Engineer: The target is the bacterial ribonuclease VapC. Its site is mostly helical, with a hydrophobic patch bordered by polar and charged residues.

Target sequence: MNYLLDTNACIALINGKPISVRHRFQKAIEAGAQVNASTVAVFELWYGVEKSEQKEANTNRLQTFLAGPITLISFEEEDAKTAGAIRAVLEKAGRPIGAYDLLLAGQAVRHNVTLVTANSKEFSRVKRLVWEDWAKS

Starting minibinder, our first baseline: SQESWFDKLDEENKEALKTYKKMRPIKKKLRKIFRKAGYSKEEANILTSEIFNGKPDPDAEKRDEEDENNLLFSR

The two are predicted to dock like this:
């Protein structure tokens, strides 16, 4: 099973908190899984760096993270098509999810990968999405 | 290996945390000085944030308290 990290899962890997995210990452790699990060999440991470009081230190931490055993995937037209379909369904149900979370859901569904997220409240509404919470054990 | 990757992240995390912990009491003291000088809580946050970040942030004190254990991506 291959995975896509949401932005908060990336942050948890960087910080080592909660430690269960790193433990689950280790298990995934040991099982031969590919763990992906989206350029959408990378955008959010660089935004966080630019906002931070410790820009130089946070640049180093983010660059170290990006140099690790993760595969970066770009947001592409087929992802946009999938995300658009998901958005239309959720809007008819009366509870849209956040714009960037929507893009990640589109990528996870299009690539047929499991989204790693602690935000079960929002992502449980996406019927075609497989997701896991690595913050829980 | 991921072990060396996590070790390097942890080294960098420790350095960032040292700086954060060193600066936090200095910011608190500076906000207190502004409050004693007659500035509102919001004004004291803005002035302190301008000194440390180059930007006004009226919520800087709340952000510091909420993000103590989250070094990289305060929101």
């Amino acid at each position: 099973m291959n995975y896509l990290l949401d932005t908060n899962a990336c942050i948890a890997l960087i910080n080592g908190k909660p430690i269960s995210v790193r433990h689950r990452f280790q298990k995934a790699i040991e099982a031969g899984a590919q763990v992906n990060a989206s350029t959408v999440a990378v955008f959010e991470l660089w935004y966080g760096v630019e906002k931070s009081e410790q820009k130089e230190a946070n640049t180093n931490r983010l660059q170290t993270f990006l140099a690790g055993p993760i595969t970066l995937i770009s947001f592409e037209e087929e992802d946009a098509k999938t995300a658009g379909a998901i958005r239309a369904v959720l809007e008819k149900a009366g509870r849209p999810i956040g714009a960037y979370d929507l893009l990640l859901a589109g990528q996870a569904v299009r690539h047929n990968v499991t989204l790693v997220t602690a935000n079960s409240k929002e992502f449980s509404r996406v019927k075609r999405l497989v997701w896991e919470d690595w913050a829980k054990s | 290996s991921q072990e060396s990757w996590f070790d390097k992240l942890d080294e960098e995390n420790k350095e960032a945390l040292k700086t954060y912990k060193k600066m936090r009491p200095i910011k608190k003291k500076l906000r207190k000085i502004f409050r004693k000088a007659g500035y509102s809580k919001e004004e004291a946050n803005i002035l302190t944030s301008e000194i440390f970040n180059g930007k006004p942030d009226p919520d800087a004190e709340k952000r510091d308290e909420e993000d103590e254990n989250n070094l990289l991506f305060s929101r």

Analyst: All structures and outcomes here are model predictions, not experimental findings.

Engineer: What does the replacement K27L do in the binder's first helix?

Analyst: It ranks about the same, so the baseline stays. Leucine rests against target E53 but loses lysine's salt bridge. Binder R31 now pairs with that glutamate, which may compensate.

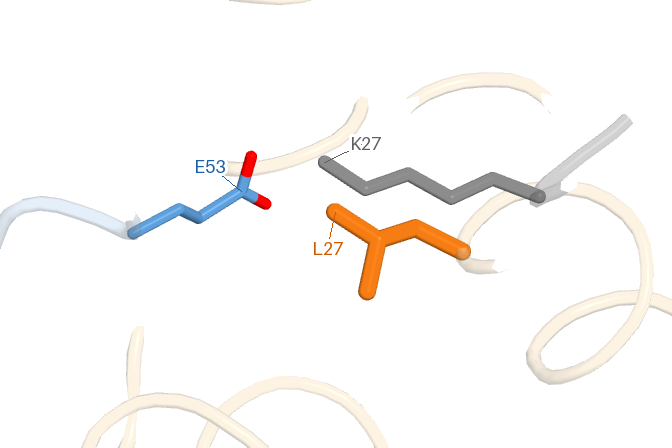
K27L beside target E53, with the old side chain gray, the new one orange and target residues blue. Only one of the repeated predictions is pictured each time, with dashes for its possible hydrogen bonds; only those that persist from model to model count as bonds in the text.

Engineer: And N69Q in the third helix, with R75K at the tail's end?

Analyst: Predicted affinity holds steady, and neither is kept. Binder Q69 makes a backbone hydrogen bond to target K17, while the lysine, though still positive, loses arginine's salt bridge with target E44.

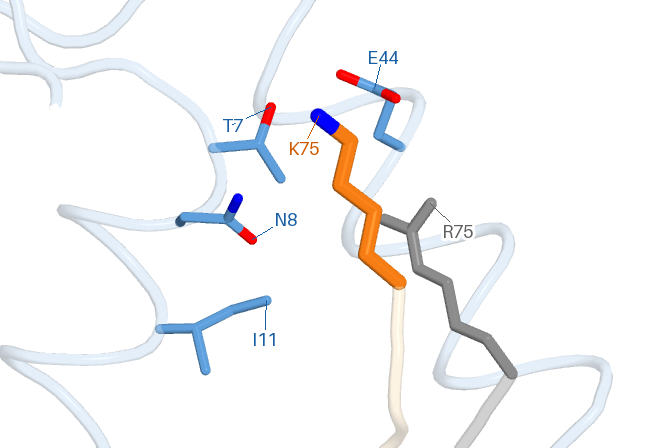
R75K near target T7, N8, I11 and E44, with the old binder laid onto the new pose.

Engineer: What about D10L and T19L in the first helix, plus R75D?

Analyst: That variant ranks far worse and is dropped. No reliable pose emerges, so its contacts are unknown. It removes the salt-bridge partners of target R22 and E44 and alters a contact with target Q54, but no single replacement can be blamed.

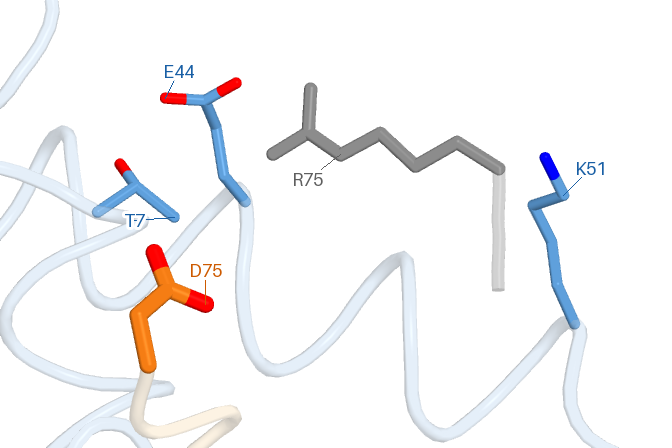
R75D laid onto the earlier pose, near target T7, E44 and K51.

Engineer: How do E12Q and Y20F in the first helix fare with N53Q in the middle loop?

Analyst: The ranking hardly moves, and the baseline stands. Binder Q12 keeps the hydrogen bond to target T64 and shifts from target N60 to R61. Binder F20 remains peripheral, and Q53 loses hold of target E53.

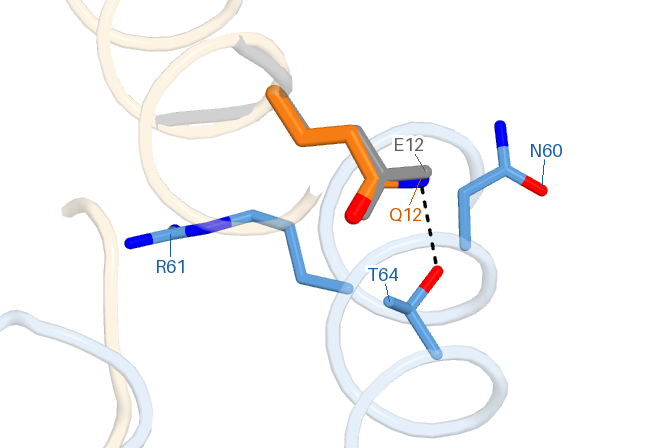
E12Q among target N60, R61 and T64.

Engineer: Suppose E12T comes with D64Y in the third helix?

Analyst: Expected binding is similar, so neither is adopted. Threonine touches target R61 but loses the hydrogen bond to target T64. Tyrosine removes a negative charge near target E53, possibly offsetting that loss.

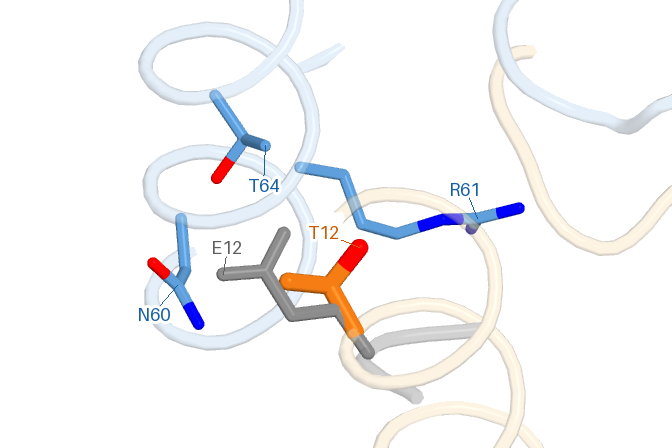
E12T beside target N60, R61 and T64.

Engineer: And E12R alone?

Analyst: It ranks level with the baseline, which stays. Arginine preserves the contacts with target N60 and T64 and adds one with R61. Tolerating a reversal suggests that charge matters little here.

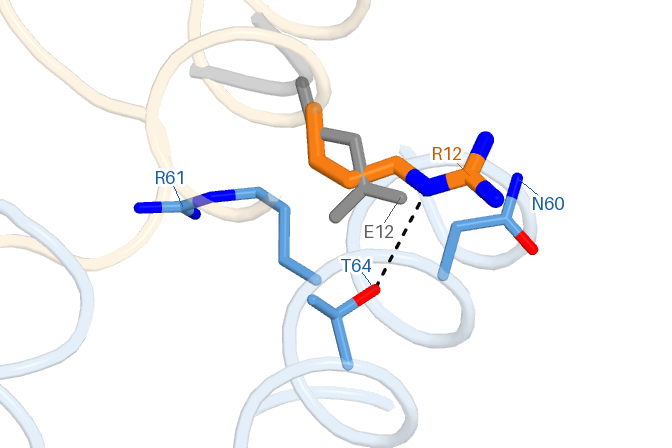
E12R with target N60, R61 and T64.

Engineer: What follows from N53H, N69E and the tail replacement S74D?

Analyst: Predicted affinity is essentially unchanged, and none carries forward. Binder D74 gains a salt bridge with target K51, histidine loses the hydrogen bond to target E53, and binder E69 only grazes target K17.

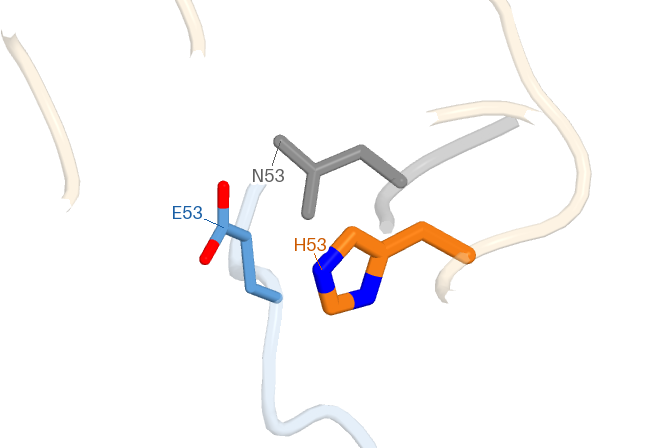
N53H beside target E53.

Engineer: How about W5Q in the first helix, with E12Q and the loop replacement P56G?

Analyst: This also ranks about the same and is set aside. Binder Q5 keeps the hydrogen bonds to the backbone of target T64 and F65, but loses tryptophan's broad packing around target F25, F65 and P69. Binder Q12 again meets target R61, and the glycine has no lasting contact. The contacts don't explain why so much packing can go.

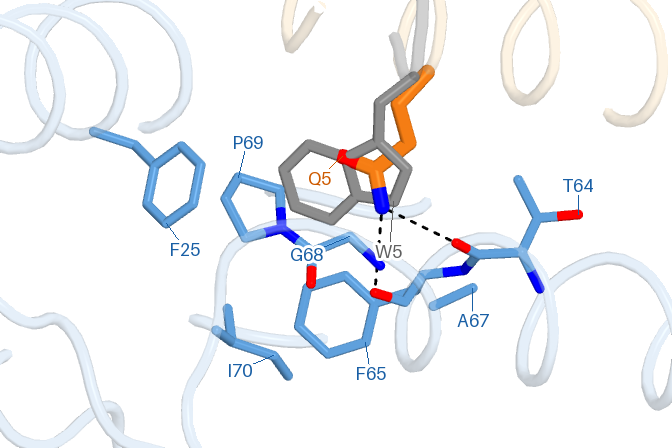
W5Q against target F25, T64, F65 and the stretch from A67 to I70.

Engineer: What of Y20S, with N70K in the third helix and L72F in the tail?

Analyst: No real change in rank, and the baseline remains. Serine only brushes target Q54, as tyrosine did, and lysine bonds to target N15 through its backbone. Phenylalanine sits loosely, whereas leucine nestled against target I14, N58 and R61.

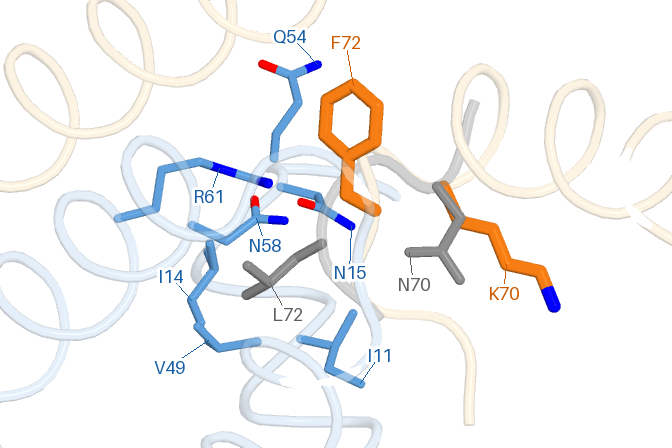
L72F and N70K near target I14, N15, N58 and R61.

Engineer: And F6Y and A16L in the first helix, with L71M in the tail?

Analyst: This is expected to be a far weaker binder and is discarded. Its placement is uncertain. Tyrosine adds a hydroxyl where phenylalanine meets target L13, R22 and F25, leucine adds bulk near target Q54, and methionine alters the contact with target R61. Crowding is plausible, but the cause isn't isolated.

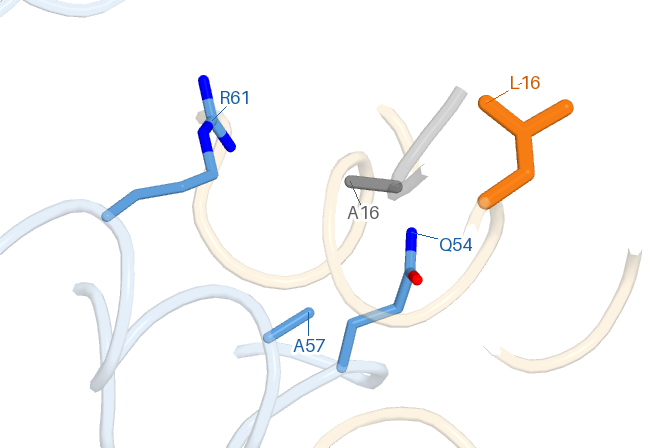
A16L laid onto the earlier pose, near target Q54, A57 and R61.

Engineer: What does L72F do by itself?

Analyst: It ranks much like the baseline and isn't kept. The ring retains leucine's contacts and reaches target I11 and V49, so extra hydrophobic contact here seems to buy little.

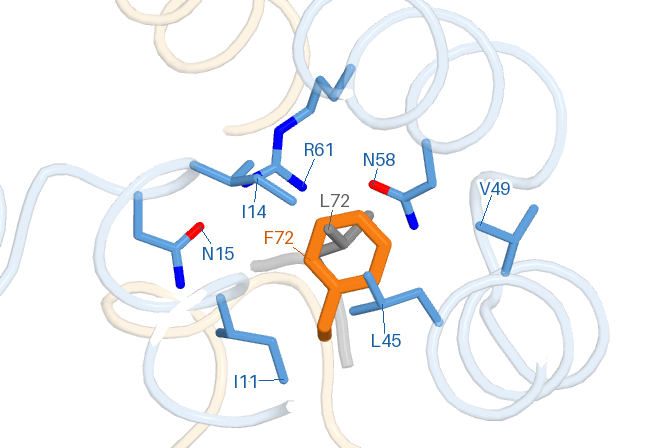
L72F among target I11, I14, V49, N58 and R61.

Engineer: And E12Q paired with L71G?

Analyst: The modelled interface improves, and this becomes the baseline. Glutamine keeps the bond to target T64, adds one to the backbone of target N60 and lies against R61. Glycine trades leucine's packing on that arginine for a backbone hydrogen bond. E12Q brings no gain in the earlier combinations, which hints at glycine or the pairing, but neither replacement is tested alone.

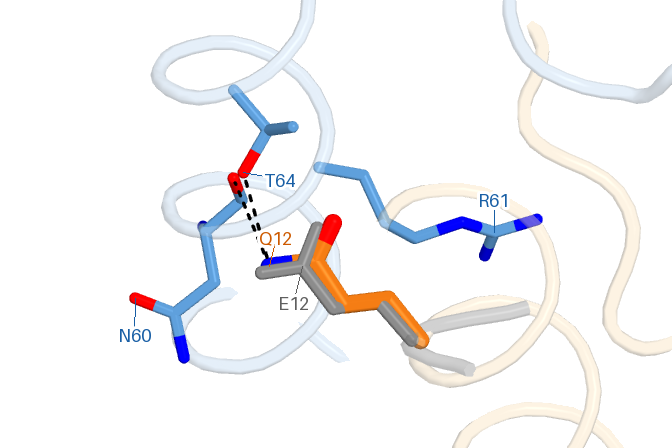
E12Q beside target N60, R61 and T64.

Engineer: From there, what does N53G do?

Analyst: Predicted affinity increases, and it carries forward. Asparagine leaned on target E53, whereas glycine's backbone bonds to target K55. Binder M23 and F52 now meet target E53, and binder K55 pairs backbones with target K51. Since variants with glutamine or histidine here gain nothing, glycine's small size and flexibility may let the loop settle closer.

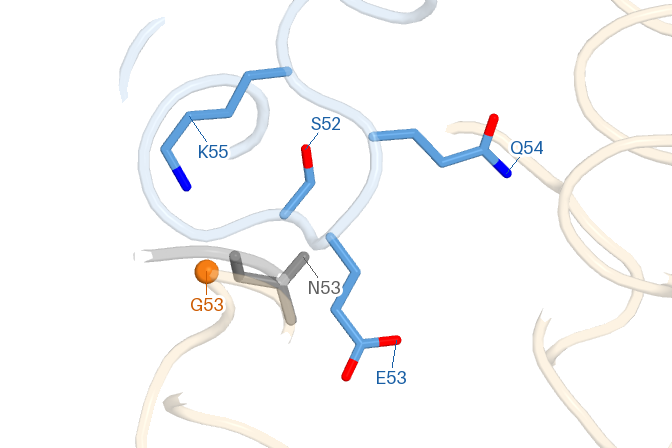
N53G beside target S52, E53, Q54 and K55.

Engineer: How about K55A in that binder loop, D67I in the third helix, and L72T?

Analyst: The variant ranks higher, so all three join the baseline. Alanine keeps the backbone pairing with target K51 while removing a positive charge beside it, probably easing repulsion. Threonine exchanges packing against target N15 for a hydrogen bond to target R61, and isoleucine makes no stable contact. Their contributions can't be separated.

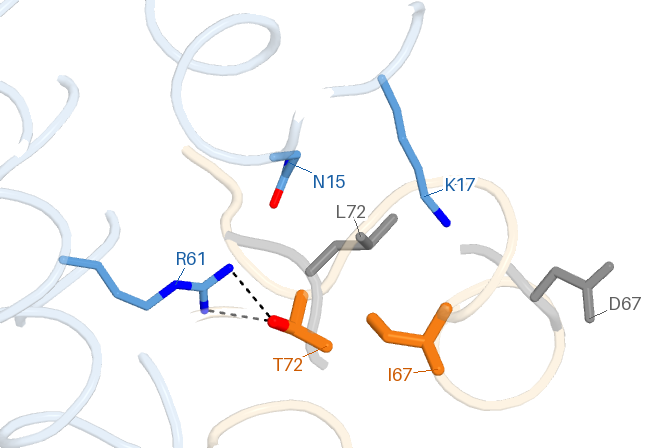
L72T and D67I with target N15, K17 and R61.

Engineer: And E3V, near the start of the first helix?

Analyst: The rank is about the same, so glutamate stays. Valine cannot keep its hydrogen bond to target Q26, which appears dispensable.

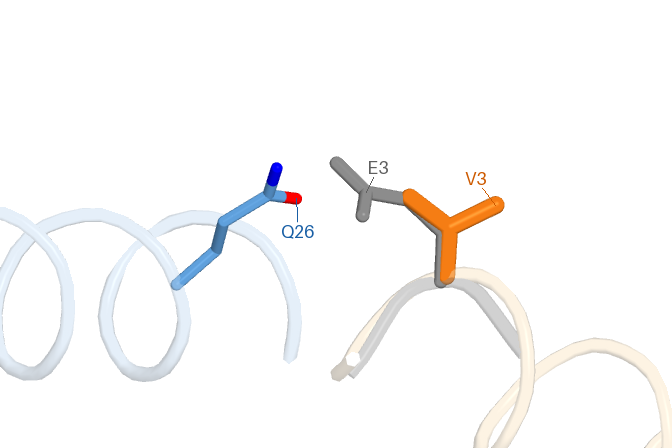
E3V beside target Q26.

Engineer: What happens with K27P?

Analyst: The modelled interface deteriorates sharply, and lysine stays. The salt bridge to target E53 goes, along with that residue's contacts with binder M23 and F52 and the loop's bond to target K55. Leucine is tolerated here in the starting design, so proline probably does its damage by distorting the helix.

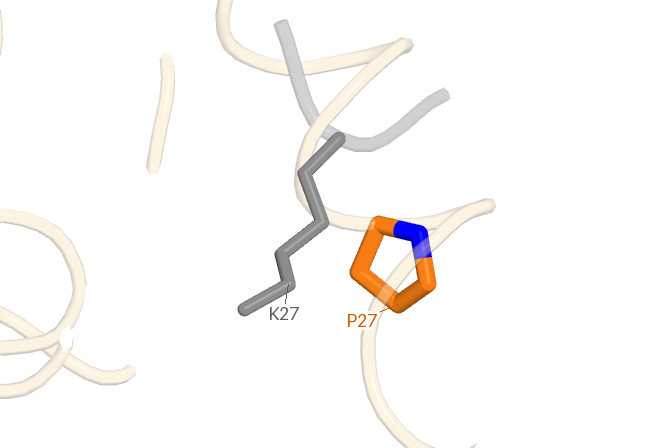
K27P with the old binder laid onto the new pose and no target residue close enough to draw.

Engineer: And Q12L with G71L?

Analyst: Predicted affinity decreases, so neither is kept. Binder L12 lies against target N60, R61 and T64 but offers no side-chain hydrogen bond. Binder L71 meets target K17, while the bonds from binder N13 to target N15 and binder E68 to target K17 vanish. Packing seems a poor substitute for these polar contacts, though either replacement could be responsible.

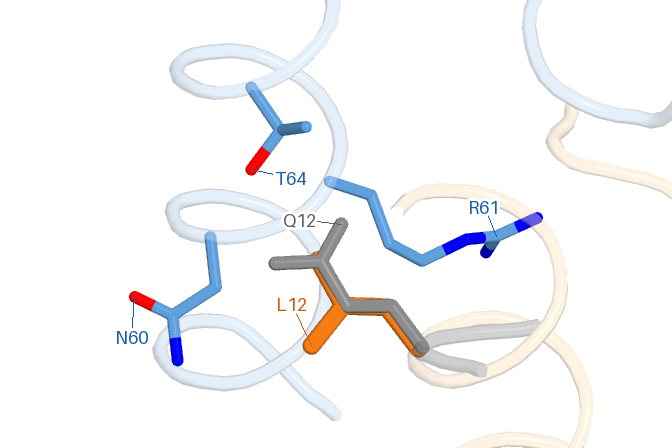
Q12L among target N60, R61 and T64.

Engineer: Which design ranks best overall?

Analyst: The one carrying E12Q, N53G, K55A, D67I, L71G and L72T. It ranks far better than the start, with a confidently predicted interface.

Final sequence: SQESWFDKLDEQNKEALKTYKKMRPIKKKLRKIFRKAGYSKEEANILTSEIFGGAPDPDAEKRDEEIENNGTFSR

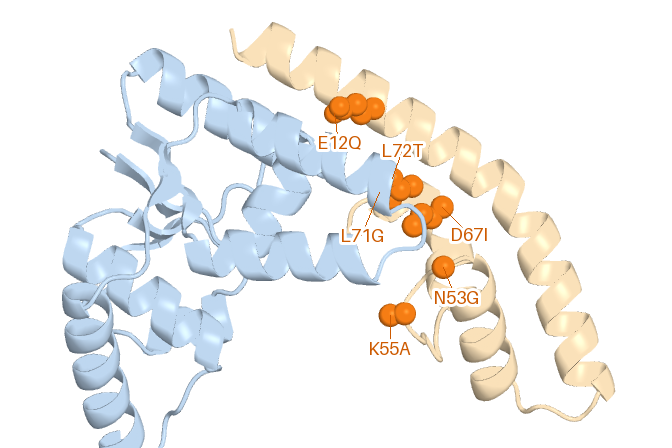
The final complex, with the target pale blue, the binder pale orange and side chains that differ from the start as orange spheres.

Engineer: What does this target want from a binder?

Analyst: The predictions favor hydrophobic binder residues W5, F6, L9 and F73 over the patch around target I14, F25 and F65, although one variant tolerates glutamine at position 5. Around them, binder D10, K27 and R75 pair with the opposite charges of target R22, E53 and E44, while polar binder Q12, N13 and T72 supply hydrogen bonds around target R61 and T64.

They also favor small loop residues: glycine at binder position 53 most clearly, and alanine at 55 and glycine at 71 within combinations. They disfavor proline within the first helix, leucines at 12 and 71 together, losing the salt bridges at 10 and 75 alongside T19L, and enlarging positions 6 and 16 alongside L71M.